# Side-chain changes in a nanobody designed against a cupin domain

The target is a cupin domain-containing protein from Bacillota.

Target sequence: MTTERVEHMAGGQGHALVKRLLDEKQLNGKCKLYAQVTLEPGCSLGYHEHHNESETYYILSGKGIYSDNGTLRMVQAGDVTFTPDGKGHGLTNSGDEDLVFMALIILD

Starting nanobody, numbered sequentially along the chain: QLQLVESGGGLVQAGGSMRLSCAASGSISDSLMGWHRQAPGKQRELVAAIRGDSTVYDDSVKGRFTISRDNTKNTVYLQMNSLKVEDTAVYYCARFGTRGDPLVYWGQGTQVTVSS

Predicted starting complex, target first:
């Protein structure tokens, strides 16, 4: 499996390292994405909204500042976030170590 | 090159108050700004962060510390009340990456020492 470098993902700062775990056939039209994502220190996923889909992050390691529909909160290893249809979110690596999380997008 | 300069640190008795300032050499109005601290022998840790009107705090300082900003002065503040000896650390201001500049900028730090 190949790690993809995505610059300014969702309008964010720096880049994200995206390791897609399932291909389109395995996702079977049910999910848009199942990936391990790495944000290096200072990198972020830009604030963005979801439409006709939802997104879950499961934090594996590191710490970050999560924008939950515009409200900031801290996240750390073991935390789960959920953004339903019609809401937005963003994630910034606020620490000195890599922020690693699982990302799952479920299609409506 | 953005520069961040912290000021306002020093010696204070436990239970006291202190206000830190972080002056930026450029606009911070759209930035995620943070205060971090590093106690002797410890890792640097986030204390508080602000973006727009939204704020977040580490649990150890909630209710005692307040982060704020003045965009006209390009300055971020940390008001520290009810200080404890365990708040003793070097405090650093940070600007997290923006569009077109992914680097995190750090100030040189200001020492806060809380005596019993």

All structures and binding changes described here come from computational prediction, and none is measured.

## 1. Ser54→Tyr + Asp58→Met + Gly97→Leu

With Ser54→Tyr + Asp58→Met + Gly97→Leu installed, the nanobody is predicted to be an inferior binder, so the starting design remains the parent. Its Ser54, in CDR2, lies against target Leu72 and hydrogen-bonds to that residue's backbone, while Asp58 (CDR2) and Gly97 (CDR3) only graze target Met74 and Gln13, respectively. The variant cannot be placed reliably on the target. Tyrosine may disrupt the serine's hydrogen bond, but the three effects are inseparable.

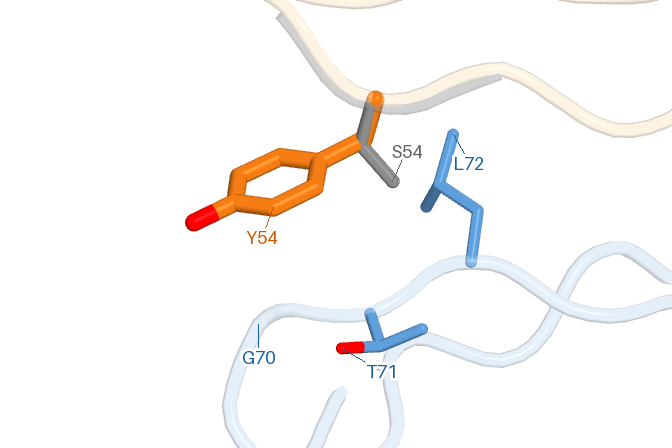
Ser54→Tyr, laid onto the parent's pose, with the old side chain gray, the new one orange and target Gly70, Thr71 and Leu72 blue. In every panel, a dashed line is a polar contact in that particular model; a bond that most other predictions lack is treated as absent in the text.

## 2. Val56→Ala

Val56→Ala counts as a winner for predicted binding, and the variant becomes the parent. In CDR2, valine rests on the target strand at Leu72, Arg73 and Met74. Alanine gives up the Met74 contact, while binder Ala49 now meets target Ile65. The smaller side chain plausibly lets CDR2 settle closer to the target.

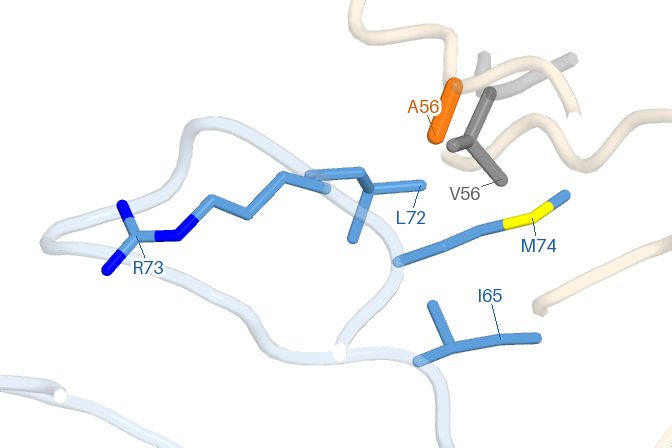
Val56→Ala, with target Ile65, Leu72, Arg73 and Met74.

## 3. Arg99→Ile

The Arg99→Ile variant is modelled as a weaker binder than the parent and is set aside. Arginine in CDR3 brushes target Gln13, and isoleucine brushes both Gly11 and Gln13. Such marginal contacts do not explain the decline.

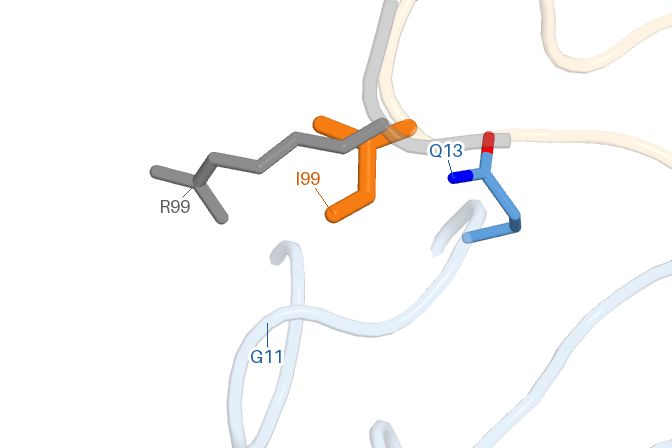
Arg99→Ile, with target Gly11 and Gln13.

## 4. Asp58→Phe + Phe96→Gln + Gly97→Ser

After Asp58→Phe + Phe96→Gln + Gly97→Ser, affinity is expected to decrease sharply, and the parent stays. No dependable binding arrangement emerges. In the parent, Asp58 and Gly97 are peripheral, whereas Phe96 of CDR3 covers target Ile65, Thr92 and Ser94. Exchanging that ring for a polar amide is a likely cause, though it is not tested alone.

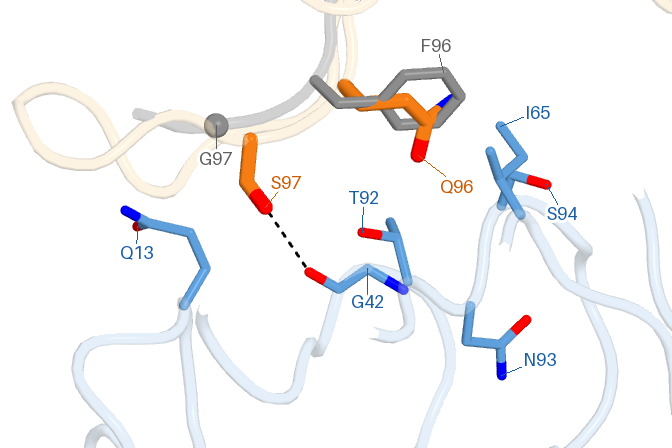
Phe96→Gln + Gly97→Ser, with target Gln13, Gly42, Ile65, Thr92, Asn93 and Ser94.

## 5. Tyr57→Met

The binder is modified by Tyr57→Met, and its computed affinity holds about steady. Either side chain at this CDR2 position only skims target Met74, which suggests that the ring adds little to the interface. The parent keeps tyrosine.

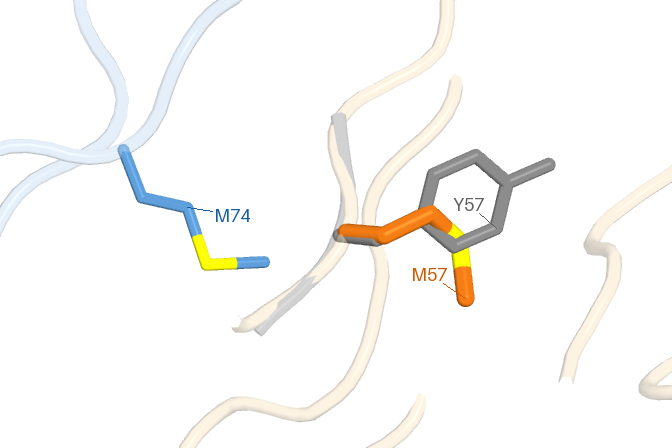
Tyr57→Met, with target Met74.

## 6. Ile50→Leu + Ala56→Phe + Phe96→Leu

Carrying Ile50→Leu + Ala56→Phe + Phe96→Leu, the nanobody is predicted to be a far inferior binder, and the changes are discarded. Its position on the target becomes uncertain. In the parent, Ile50 of CDR2 hardly reaches target Leu72, but Ala56 and Phe96 sit directly on the target's strands. Crowding at 56 and loss of the ring at 96 are both plausible causes.

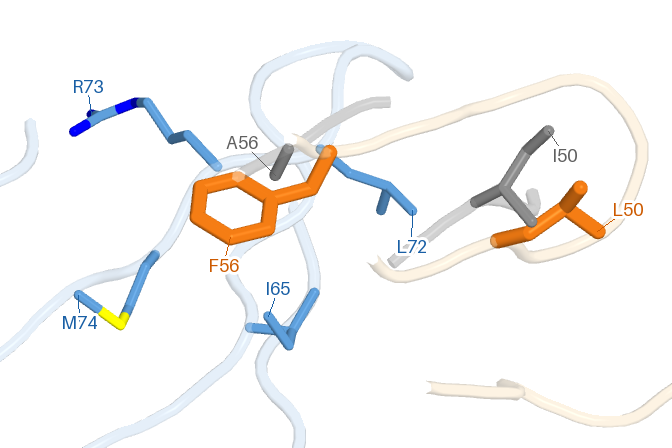
Ala56→Phe + Ile50→Leu, with target Ile65, Leu72, Arg73 and Met74.

## 7. Leu32→Trp

Leu32→Trp amounts to a heavy loss for predicted binding and is not kept. Leucine in CDR1 fits against target Ile65 and Thr92, whereas tryptophan yields no convincing complex. Since both are hydrophobic, the indole is probably too large for the space.

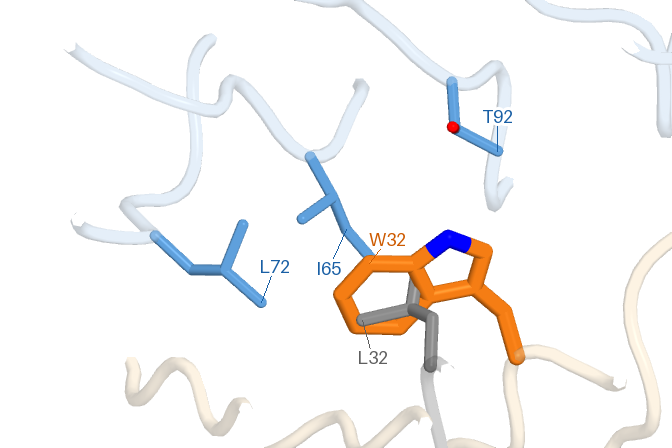
Leu32→Trp, with target Ile65, Leu72 and Thr92.

## 8. Ser29→Ile

The Ser29→Ile variant is essentially no different from the parent in modelled binding, and serine stays. Neither residue at this CDR1 position makes lasting contact with the target, consistent with the indifference to polarity.

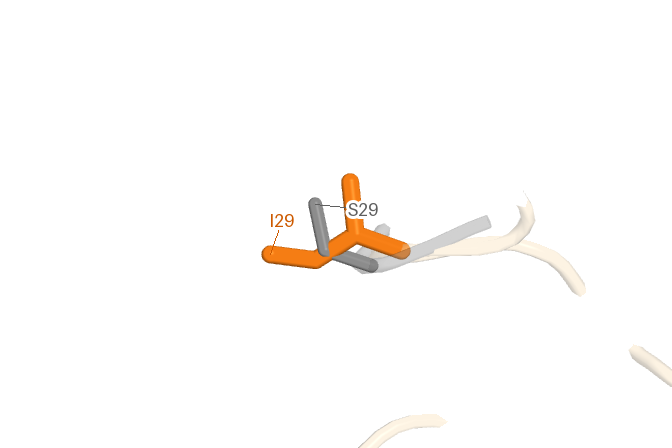
Ser29→Ile, with no target residue near enough to draw.

## 9. Asp101→Glu

Following Asp101→Glu, affinity is expected to increase greatly, and this variant becomes the parent. Aspartate in CDR3 has no stable contact, but glutamate forms a backbone hydrogen bond to target Gln13. Binder Leu103 also comes to rest on target Gln13 and Gly42. The charge is unchanged, so the extra methylene may favor a CDR3 conformation that lies against the target's loop.

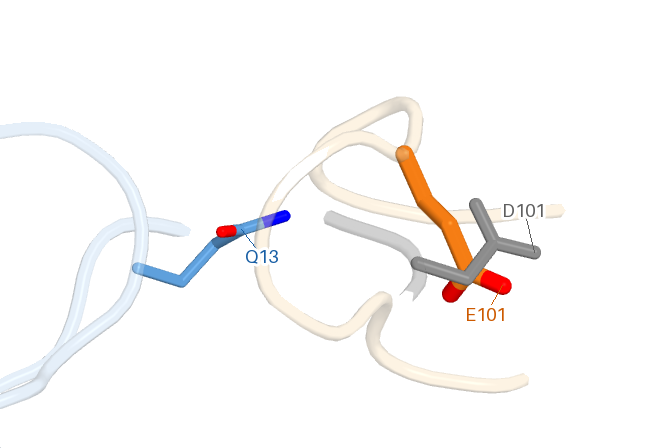
Asp101→Glu, with target Gln13.

## 10. Ser29→Ile + Met33→Phe + Arg99→Ile

The binder is altered by Ser29→Ile + Met33→Phe + Arg99→Ile, and its computed affinity rises, so all three changes pass into the parent. CDR1 positions 29 and 33 lack persistent target contacts before and after. Arg99 leans on target His8, while Ile99 covers Gly12 as well. Binder Leu103 gains target Cys43, and binder Phe96 loses target Ile65.

No single change can take the credit. Ile99 is unfavorable in trial 3, so any benefit here presumably depends on its surroundings, perhaps the CDR3 arrangement that accompanies Glu101.

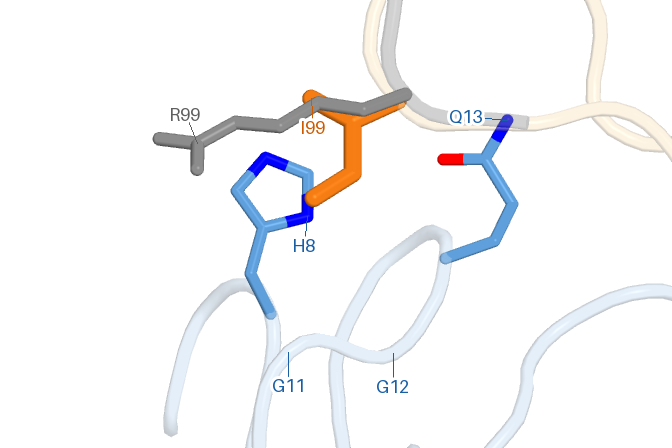
Arg99→Ile, with target His8, Gly11, Gly12 and Gln13.

## 11. Leu103→His

With Leu103→His in place, the nanobody is predicted to be a much poorer binder, and leucine is retained. Leucine in CDR3 spans target Gln13, Gly42 and Cys43, but histidine holds none of these contacts. Binder Ile99 also loses target Gly12, and binder Glu101 its bond to Gln13. The nonpolar leucine appears to anchor this stretch of CDR3 as the polar imidazole cannot.

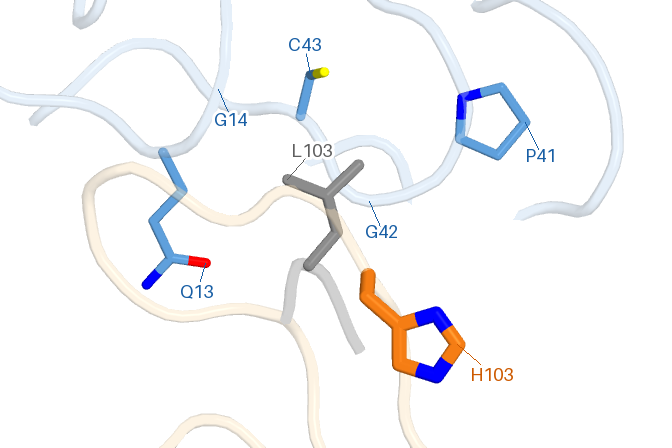
Leu103→His, with target Gln13, Gly14, Pro41, Gly42 and Cys43.

## 12. Thr55→Met

Thr55→Met is roughly neutral for predicted binding and is not adopted. Both residues at this CDR2 position make only glancing contact with target Leu72, so the longer side chain finds no additional packing.

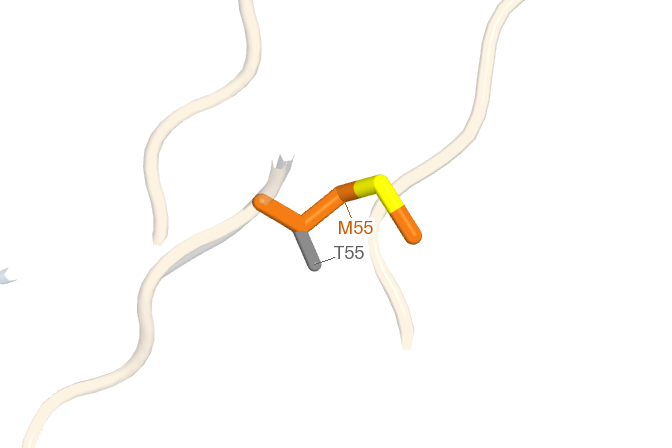
Thr55→Met, with no target residue near enough to draw.

## 13. Ala56→Ser

The Ala56→Ser variant is computed to bind more weakly than the parent, which keeps alanine. Serine preserves the packing against target Leu72 and Arg73 and adds a hydrogen bond to the Met74 backbone, while binder Ile99 loses target Gly12. The new bond may not repay the cost of stripping water from the hydroxyl. Together with the valine comparison, this suggests a site suited to a small, nonpolar residue.

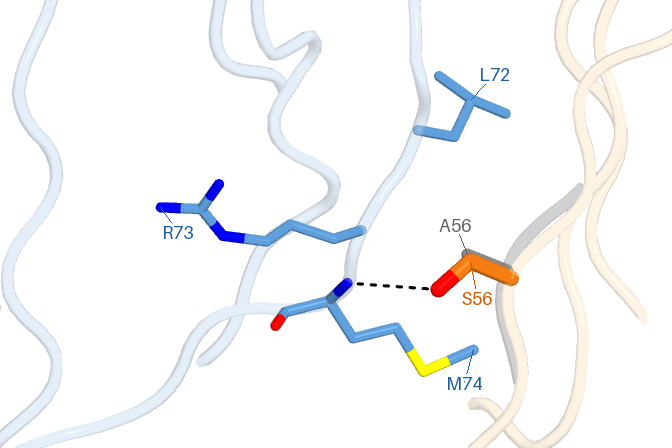
Ala56→Ser, with target Leu72, Arg73 and Met74.

## 14. Ile50→Trp

Given Ile50→Trp, affinity is expected to decrease, and the parent is unchanged. Like isoleucine, tryptophan scarcely meets target Leu72, so the contacts leave the result unexplained.

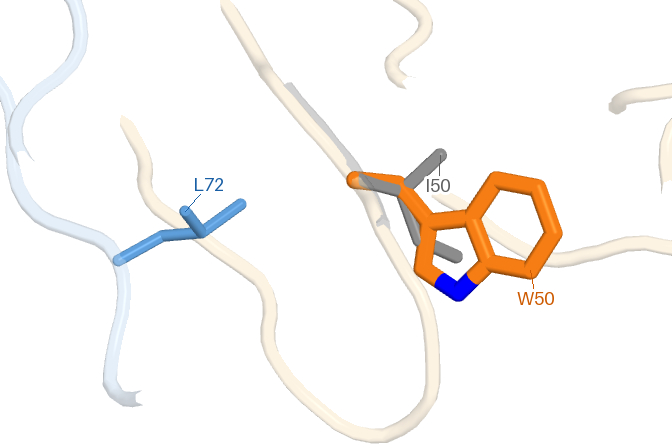
Ile50→Trp, with target Leu72.

## 15. Leu32→Trp + Ser54→Arg + Glu101→Arg

The binder receives Leu32→Trp + Ser54→Arg + Glu101→Arg, and its predicted affinity falls steeply, leaving the parent in place. No reliable complex is obtained. The original residues all engage the target: Leu32 at Ile65 and Thr92, Ser54 at Leu72, and Glu101 at Gln13. Trial 7 suggests that Trp32 could suffice for the loss, so the arginines cannot be judged.

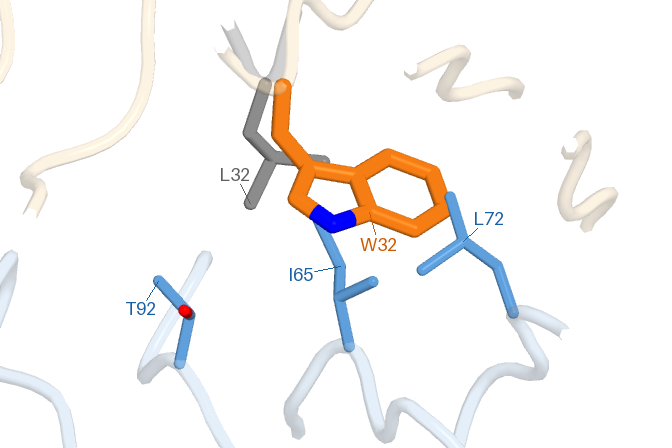
Leu32→Trp, laid onto the parent's pose, with target Ile65, Leu72 and Thr92.

## 16. Glu101→Asp

Glu101→Asp ranks as a large loss for modelled binding, and glutamate stays. The backbone hydrogen bond to target Gln13 disappears, binder Ile99 leaves target His8 and Gly12, and binder Leu103 leaves Gln13. This reversal of trial 9 supports the inference that side-chain length at 101 helps organize the neighboring contacts.

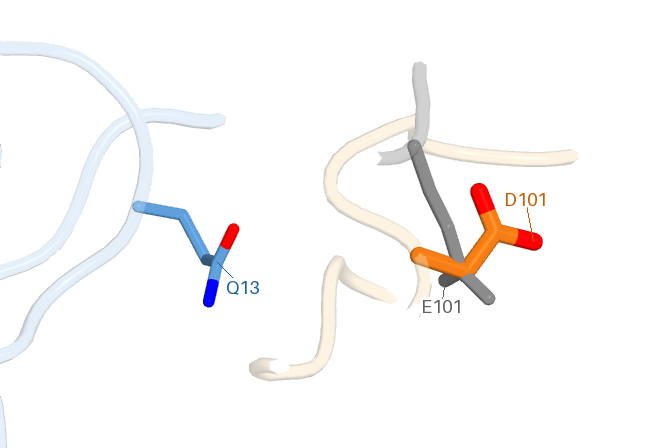
Glu101→Asp, with target Gln13.

## The final design and what the target favors

The best design is that of trial 10, carrying Ser29→Ile + Met33→Phe + Val56→Ala + Arg99→Ile + Asp101→Glu. It is predicted to bind far better than the starting nanobody, with a confidently modelled interface.

Final sequence: QLQLVESGGGLVQAGGSMRLSCAASGSIIDSLFGWHRQAPGKQRELVAAIRGDSTAYDDSVKGRFTISRDNTKNTVYLQMNSLKVEDTAVYYCARFGTIGEPLVYWGQGTQVTVSS

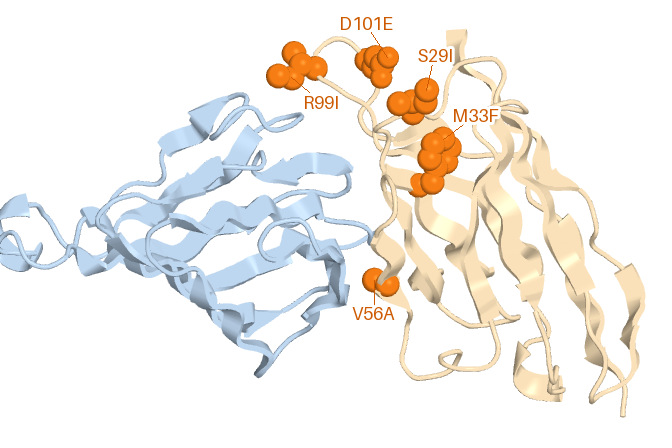
The final complex, with the target pale blue, the binder pale orange and the side chains that differ from the start as orange spheres.

On the target's strands, the predictions favor closely fitted, mostly nonpolar binder residues: leucine at 32 against Ile65 and Thr92, and alanine at 56 against Leu72 and Arg73. Binder Ser54 and Phe96 also engage this surface, although they are changed only in combination. Binder Leu46, Ala49 and Arg51 add packing, and framework His36, Gln43 and Arg44 make polar links to target Ser94, Glu97 and Asp96, respectively; none of these is varied.

At the target loop containing His8, Gly12 and Gln13, and at nearby Gly42 and Cys43, the predictions favor a CDR3 with glutamate at 101 and leucine at 103, a setting in which Ile99 also packs. They disfavor tryptophan at binder positions 32 and 50, valine or serine at 56, aspartate at 101 and histidine at 103. The single changes at 29, 55 and 57 make little computed difference.